Mutating a minibinder against a PepSY domain-containing protein

The target was a PepSY domain-containing protein from Gammaproteobacteria.

Target sequence: MLLAALLLTSDAAALGNRQPEVTKEQATQLAQQRYPGKVLKVQTETRHYRVRLIQADGRVITVLVDNRTGRVERDEK

Starting binder sequence: SSSREEVYTITLDGKTRTARIYIAESNNVRLVAMTVGDDDDDDDDDDSFYIVLRRDENGIEIDYDAAEDQLEFVLLFIRILLRLLQ

Folding the sequences together gives this model.
């Protein structure tokens, strides 16, 4: 008499990569709210969006926006 | 103070790109900024670049961010943008 135990295992081996909680458009808006200026370039990095802005005085600054929290900080040279 | 933006479709090395030229003047500072890239969702392109020319009472400053293989384009566009700075 064979005791057959059917074990159902849920092998969800593919945890899909989550999309960033902050979009590029949201990050650009957050950067401009904290540091007013015209956007020159937005680069998507692993943990941040890197936003290059030109301010009213003509200076270019770099602003980092965390792609999970939306935390905004200026990248000092 | 005043500002305007002009948008052009250009071809560089067989690629169609969007060039945006922003011109502004305020408080004795004249600014000409150019961006080159794909529209909207593609400005992460490694081939994108910008050029900023700023003139004030102390002279002209140039700021740009471009890959090394695009520097010939940057130099060409600086010549054009200098005319707009005057």

All structures and binding effects described here were computed, and none was measured.

The first trial changed L to A at position 31, in the binder's third strand, and came out ahead of the starting design in the prediction. Leucine had rested against target I54 and G58, whereas alanine reached only G58, and binder Y22 and A33 now met I54. Binder Y50 also gained a hydrogen bond to target R52, although salt bridges to target R52 and R59 were lost. The smaller side chain may have let its neighbors settle around I54. This became the working design.

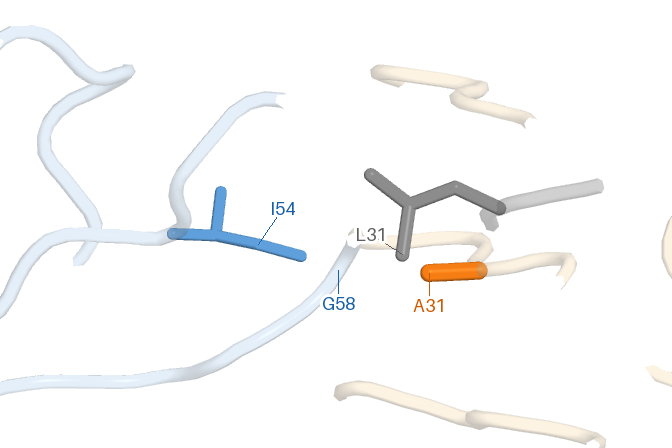
L to A at binder position 31, with the old side chain gray, the new one orange, and target I54 and G58 blue. In every panel, a dashed line is a polar contact in that particular model; the text goes by what most predictions agree on, which may be fewer bonds.

Trial 2 combined V to I at position 29 with D to P at position 43, and ranked lower than the working design. Either residue at 29 only grazed target D57. In the binder's aspartate-rich loop, proline traded a salt bridge with target K24 for a backbone hydrogen bond with target V42. The comparison could not separate the two effects.

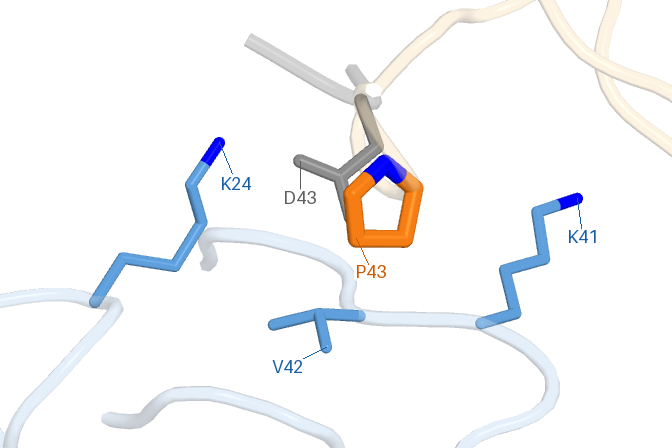
D to P at binder position 43, with target K24, K41 and V42.

In trial 3, V to L at position 52, in the fourth strand, was predicted to be severely damaging. Valine had touched three hydrophobic target residues, L40, I54 and V60. Leucine kept only V60, and binder A33 lost its contact with target I54. This patch probably suited a compact, beta-branched side chain better than a longer one.

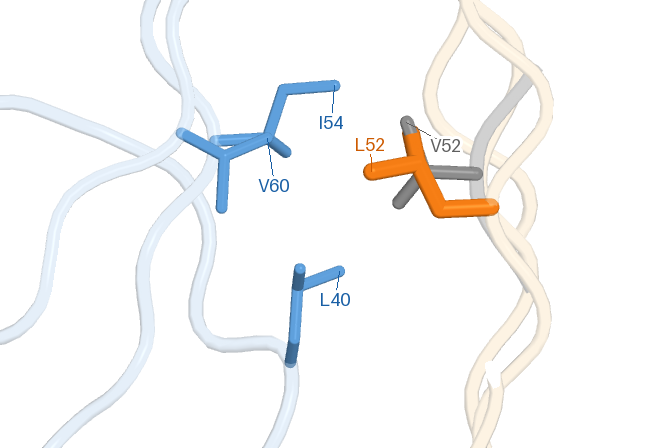
V to L at binder position 52, with target L40, I54 and V60.

Trial 4, D to Y at position 43 with R to Q at position 54, came out behind in the prediction. Tyrosine gave up the salt bridge to target K24 and lay against target V39, K41 and V42. Glutamine hydrogen-bonded to the backbone of target G58, where arginine had packed. The new contacts apparently did not repay what was lost, though either mutation could have been responsible.

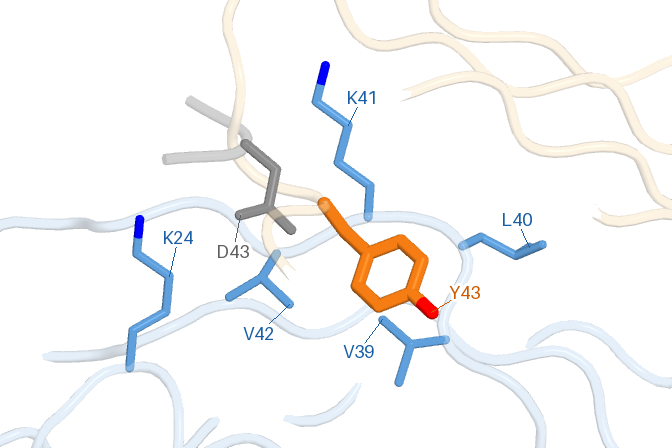
D to Y at binder position 43, with target K24 and V39 through V42.

Trial 5 made V to I at position 29 alone, and it ranked lower. Valine had skimmed target D57, while isoleucine leaned on target G58, a change that did not obviously explain the drop. Since isoleucine was unfavorable by itself, the result of trial 2 could not be pinned on proline.

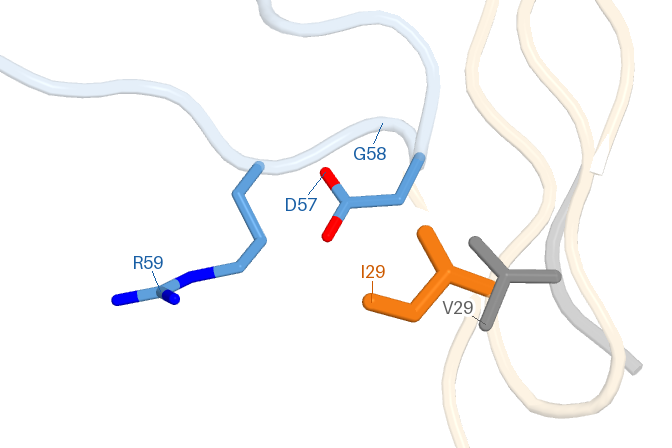
V to I at binder position 29, with target D57, G58 and R59.

Trial 6 paired D to P at position 39 with A to S at position 67, and was predicted to be advantageous. Neither loop position had made a lasting contact with the target. Proline now sat against target V39 and K41, and binder D41 gained a hydrogen bond involving backbone to target K24, while serine stayed out of the interface. Proline may have steadied the acidic loop, but its contribution was not isolated. Both mutations entered the working design.

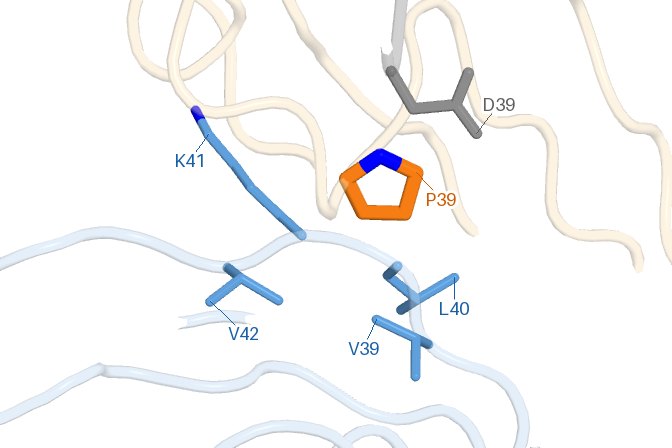
D to P at binder position 39, with the old binder laid onto the new pose beside target V39 through V42.

In trial 7, Y to M at position 22 and S to Y at position 48 together ranked far lower. In the second strand, methionine kept tyrosine's contact with target K38 but lost I54. At 48, where serine had only brushed target K41, tyrosine packed against target L40 and K41 and hydrogen-bonded to the L40 backbone. The binder loop exchanged the contacts gained in trial 6 for others with target V42 and K24.

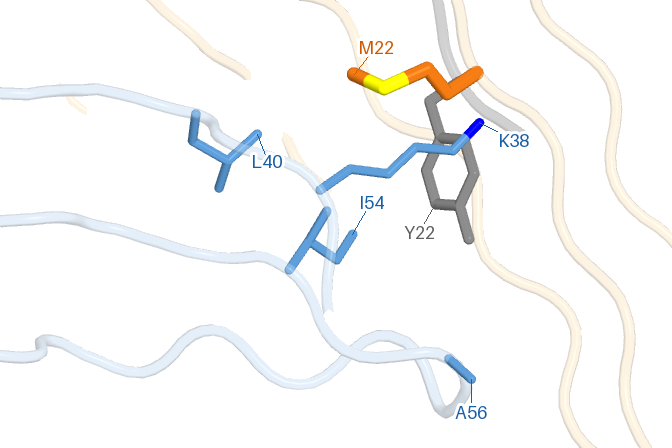
Y to M at binder position 22, with target K38, L40, I54 and A56.

Trial 8, Y to L at position 22 with S to D at position 48, was predicted to be tolerated, leaving the working design unchanged. Leucine also kept target K38 and lost I54, and aspartate made a backbone hydrogen bond with target K41. The loop contacts from trial 6 disappeared again. These shared losses were therefore unlikely to explain trial 7 alone, which pointed instead to the methionine or the bulky tyrosine at 48.

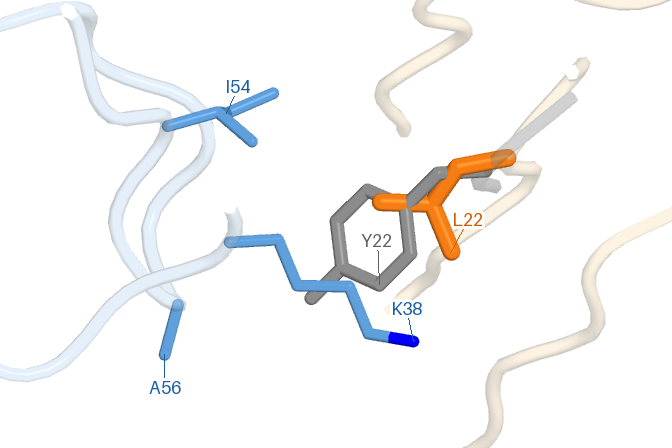
Y to L at binder position 22, with target K38, I54 and A56.

Trial 9 changed V to T at position 29 and Y to F at position 50, and came out level in the prediction. Threonine, similar in shape to valine, stayed at the edge of target D57. Phenylalanine covered target L40, K41 and R52 as tyrosine had, suggesting that the hydroxyl was dispensable. The pair was not kept.

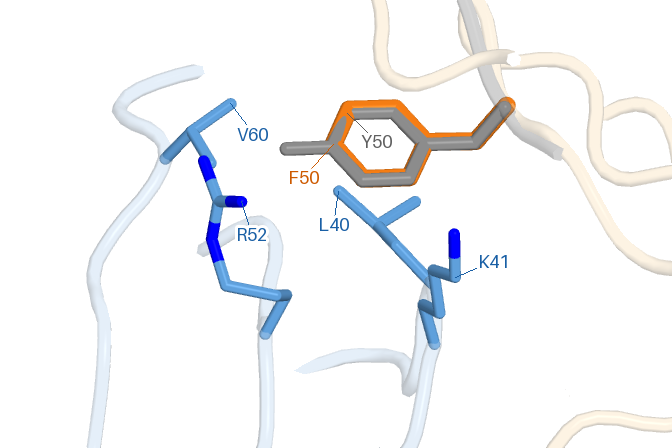
Y to F at binder position 50, with target L40, K41, R52 and V60.

Trial 10 brought A to V at position 31 and D to Y at position 63, and was predicted to be damaging. Valine pressed on target I54 and G58, which alanine hardly reached in the working design. In the fifth strand, tyrosine only skirted target R59 and V60, adding little to aspartate's marginal V60 contact. The trial 6 loop contacts were also lost. Unwelcome bulk at 31 would fit the first trial, although tyrosine may have contributed.

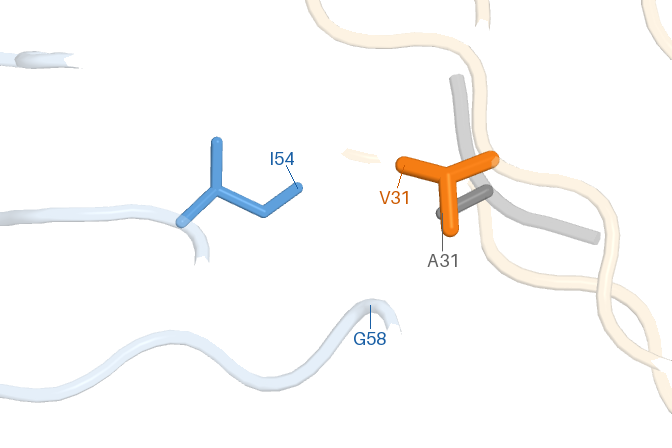
A to V at binder position 31, with target I54 and G58.

With A to L at position 33 and D to P at position 45, trial 11 fell far behind in the prediction. Alanine had sat against target I54, and aspartate had made a salt bridge to target K24 and a hydrogen bond to target T44. The mutant could not be placed reliably on the target, so its contacts were unknown. Crowding at I54 and disruption of the loop were both plausible causes.

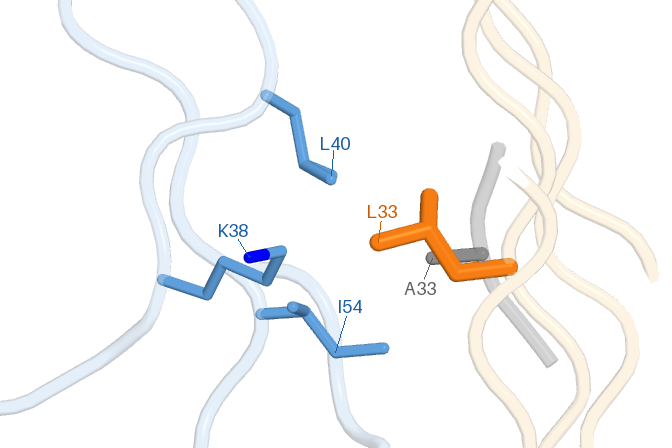
A to L at binder position 33, with target K38, L40 and I54.

Trial 12, D to E at position 63, ranked about the same as the working design and was not retained. Aspartate had lightly touched target V60, and the longer glutamate reached a salt bridge with target R52. Among other shifts, however, binder Y50 lost its packing against that arginine and binder V52 lost target V60. The gains and losses may have cancelled.

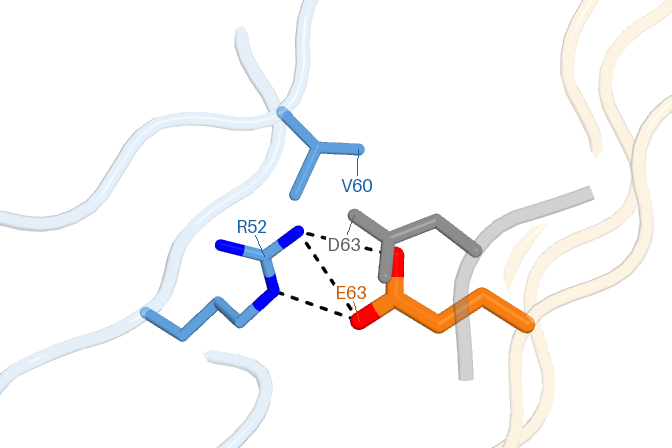
D to E at binder position 63, with target R52 and V60.

Trial 13 made the reversion A to L at position 31, and ranked lower. Leucine again occupied the surface of target I54 and G58, and binder Y22 lost its contact with I54. This mirrored the first trial and strengthened the inference that a small residue here left room for better packing nearby.

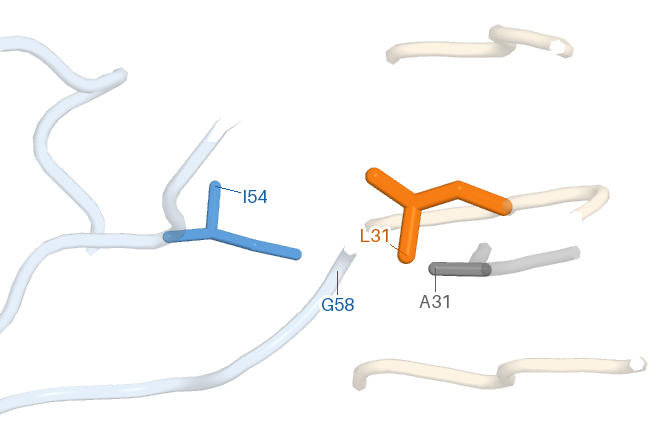
A to L at binder position 31, with target I54 and G58.

In trial 14, Y to L at position 50 with R to N at position 54 was predicted to be strongly damaging. Leucine still met target L40, K41 and R52. Arginine had hydrogen-bonded to the backbone of target D57 and lain along target G58 and R59, whereas asparagine scarcely reached G58. The binder shifted on the target and shed the trial 6 loop contacts. Losing the aromatic ring, arginine's reach, or both could have caused the drop.

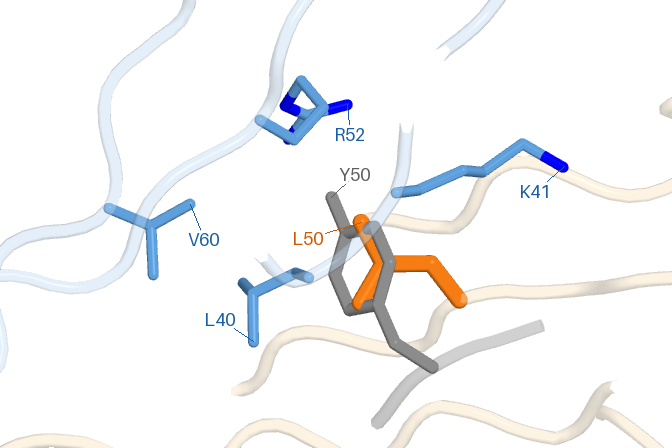
Y to L at binder position 50, with target L40, K41, R52 and V60.

Trial 15 combined D to V at position 43 with Y to F at position 50, and ranked higher. Aspartate 43 by then had no stable target contact. Valine nestled against target V39 and L40 and formed a backbone-to-backbone hydrogen bond with target V42, while phenylalanine kept target L40, K41 and R52 and added V60. Binder S48 gained a backbone hydrogen bond with target K41, and the trial 6 loop contacts were lost. Given the level result with phenylalanine in trial 9, valine's fit against the target strand was an attractive explanation, but neither mutation was tested alone. Both were carried forward.

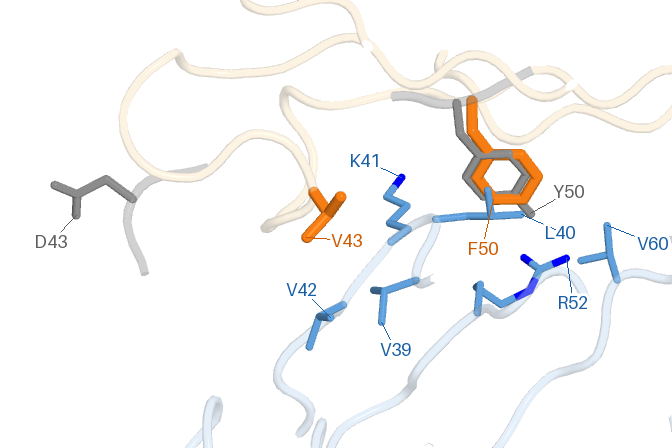
Y to F at binder position 50 and D to V at position 43, with target V39 through V42, R52 and V60.

Trial 16, S to H at position 26 with D to T at position 63, came out ahead in the prediction. Histidine turned a glancing contact with target A56 into packing. Threonine settled against target V60, where aspartate had only brushed target R52 and V60. Histidine's ring and threonine's methyl group may each have covered nonpolar surface better, and both joined the working design.

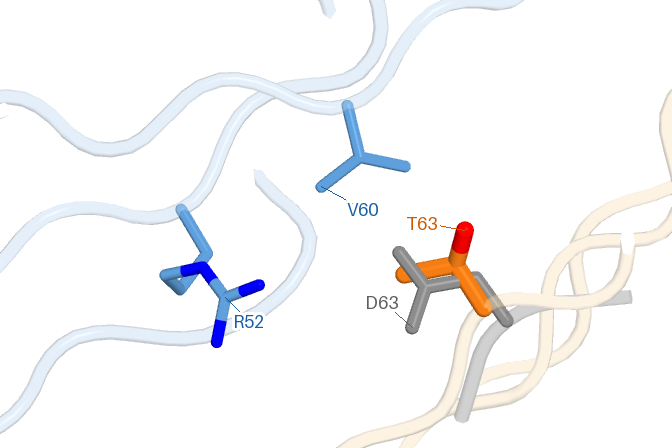
D to T at binder position 63, with target R52 and V60.

In trial 17, V to T at position 29 with R to K at position 30 was predicted to be tolerated. Position 29 remained marginal to target D57, and neither basic residue at 30 engaged the target consistently. Binder H26 picked up a contact with target D57 without evident benefit, and the working design stayed as it was.

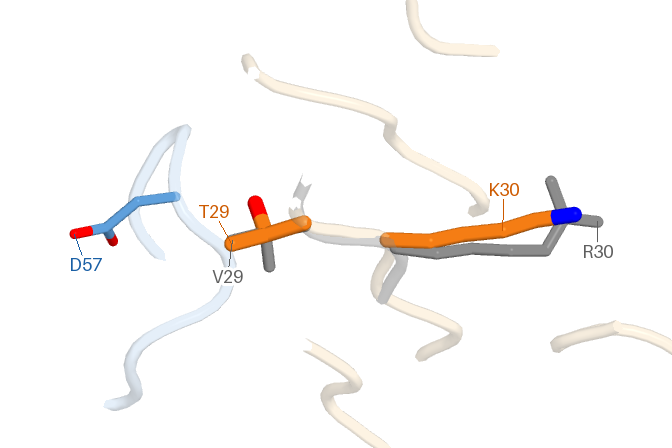
V to T at binder position 29 and R to K at position 30, with target D57.

Trial 18 paired V to T at position 29 with G to T at position 37, and ranked level with the working design. Threonine 29, like valine, just grazed target D57, and binder H26 again gained contact with that residue. Position 37 had no persistent target partner before or after, consistent with the neutral result. Neither mutation was kept.

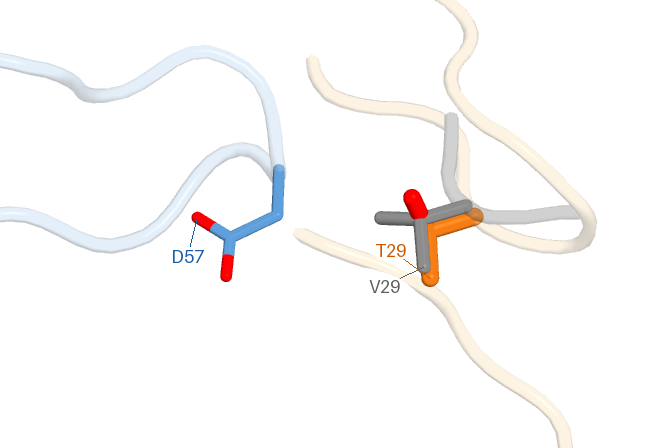
V to T at binder position 29, with target D57.

The best design overall was the one from trial 16, which ranked far higher than the start and had a confidently predicted interface. Its new residues were H26, A31, P39, V43, F50, T63 and S67.

Final binder sequence: SSSREEVYTITLDGKTRTARIYIAEHNNVRAVAMTVGDPDDDVDDDDSFFIVLRRDENGIEITYDASEDQLEFVLLFIRILLRLLQ

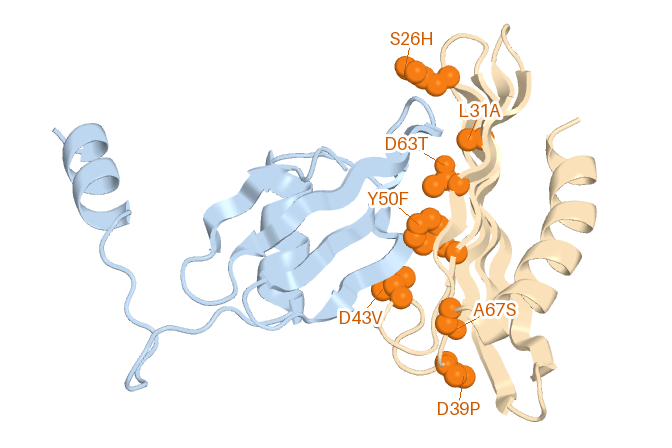
The final complex, with the target pale blue, the binder pale orange, and side chains that differ from the start as orange spheres.

Taken together, the predictions favored closely fitted hydrophobic cover of target L40, I54 and V60. On the binder, that meant an aromatic ring at 50, a compact valine at 52 and a small alanine at 31, supported by Y22 against target I54 and T35 against target L40. Around this center they favored valine at 43, its backbone paired with target V42, along with histidine at 26 against target A56 and threonine at 63 against target V60, although each arrived with a second mutation. Acidic side chains met the target's positive charges: binder E5 paired with target K38, binder D44 with target K24, and binder D65 with target K41 and R52. The long arginine at binder position 54 followed the target from D57 to R59, and both pairs that replaced it ranked lower, even though they removed a positive charge near R59.

The clearest things to avoid in the predictions were larger aliphatic side chains near the target stretch from I54 to V60: leucine at binder position 52 or 31, and isoleucine at 29. Leucine at 33 with proline at 45, methionine at 22 with tyrosine at 48, and leucine at 50 with asparagine at 54 were all strongly disfavored as pairs. An added contact or salt bridge was not enough by itself to improve predicted binding, which seemed to depend more on side chains sized to let their neighbors pack as well.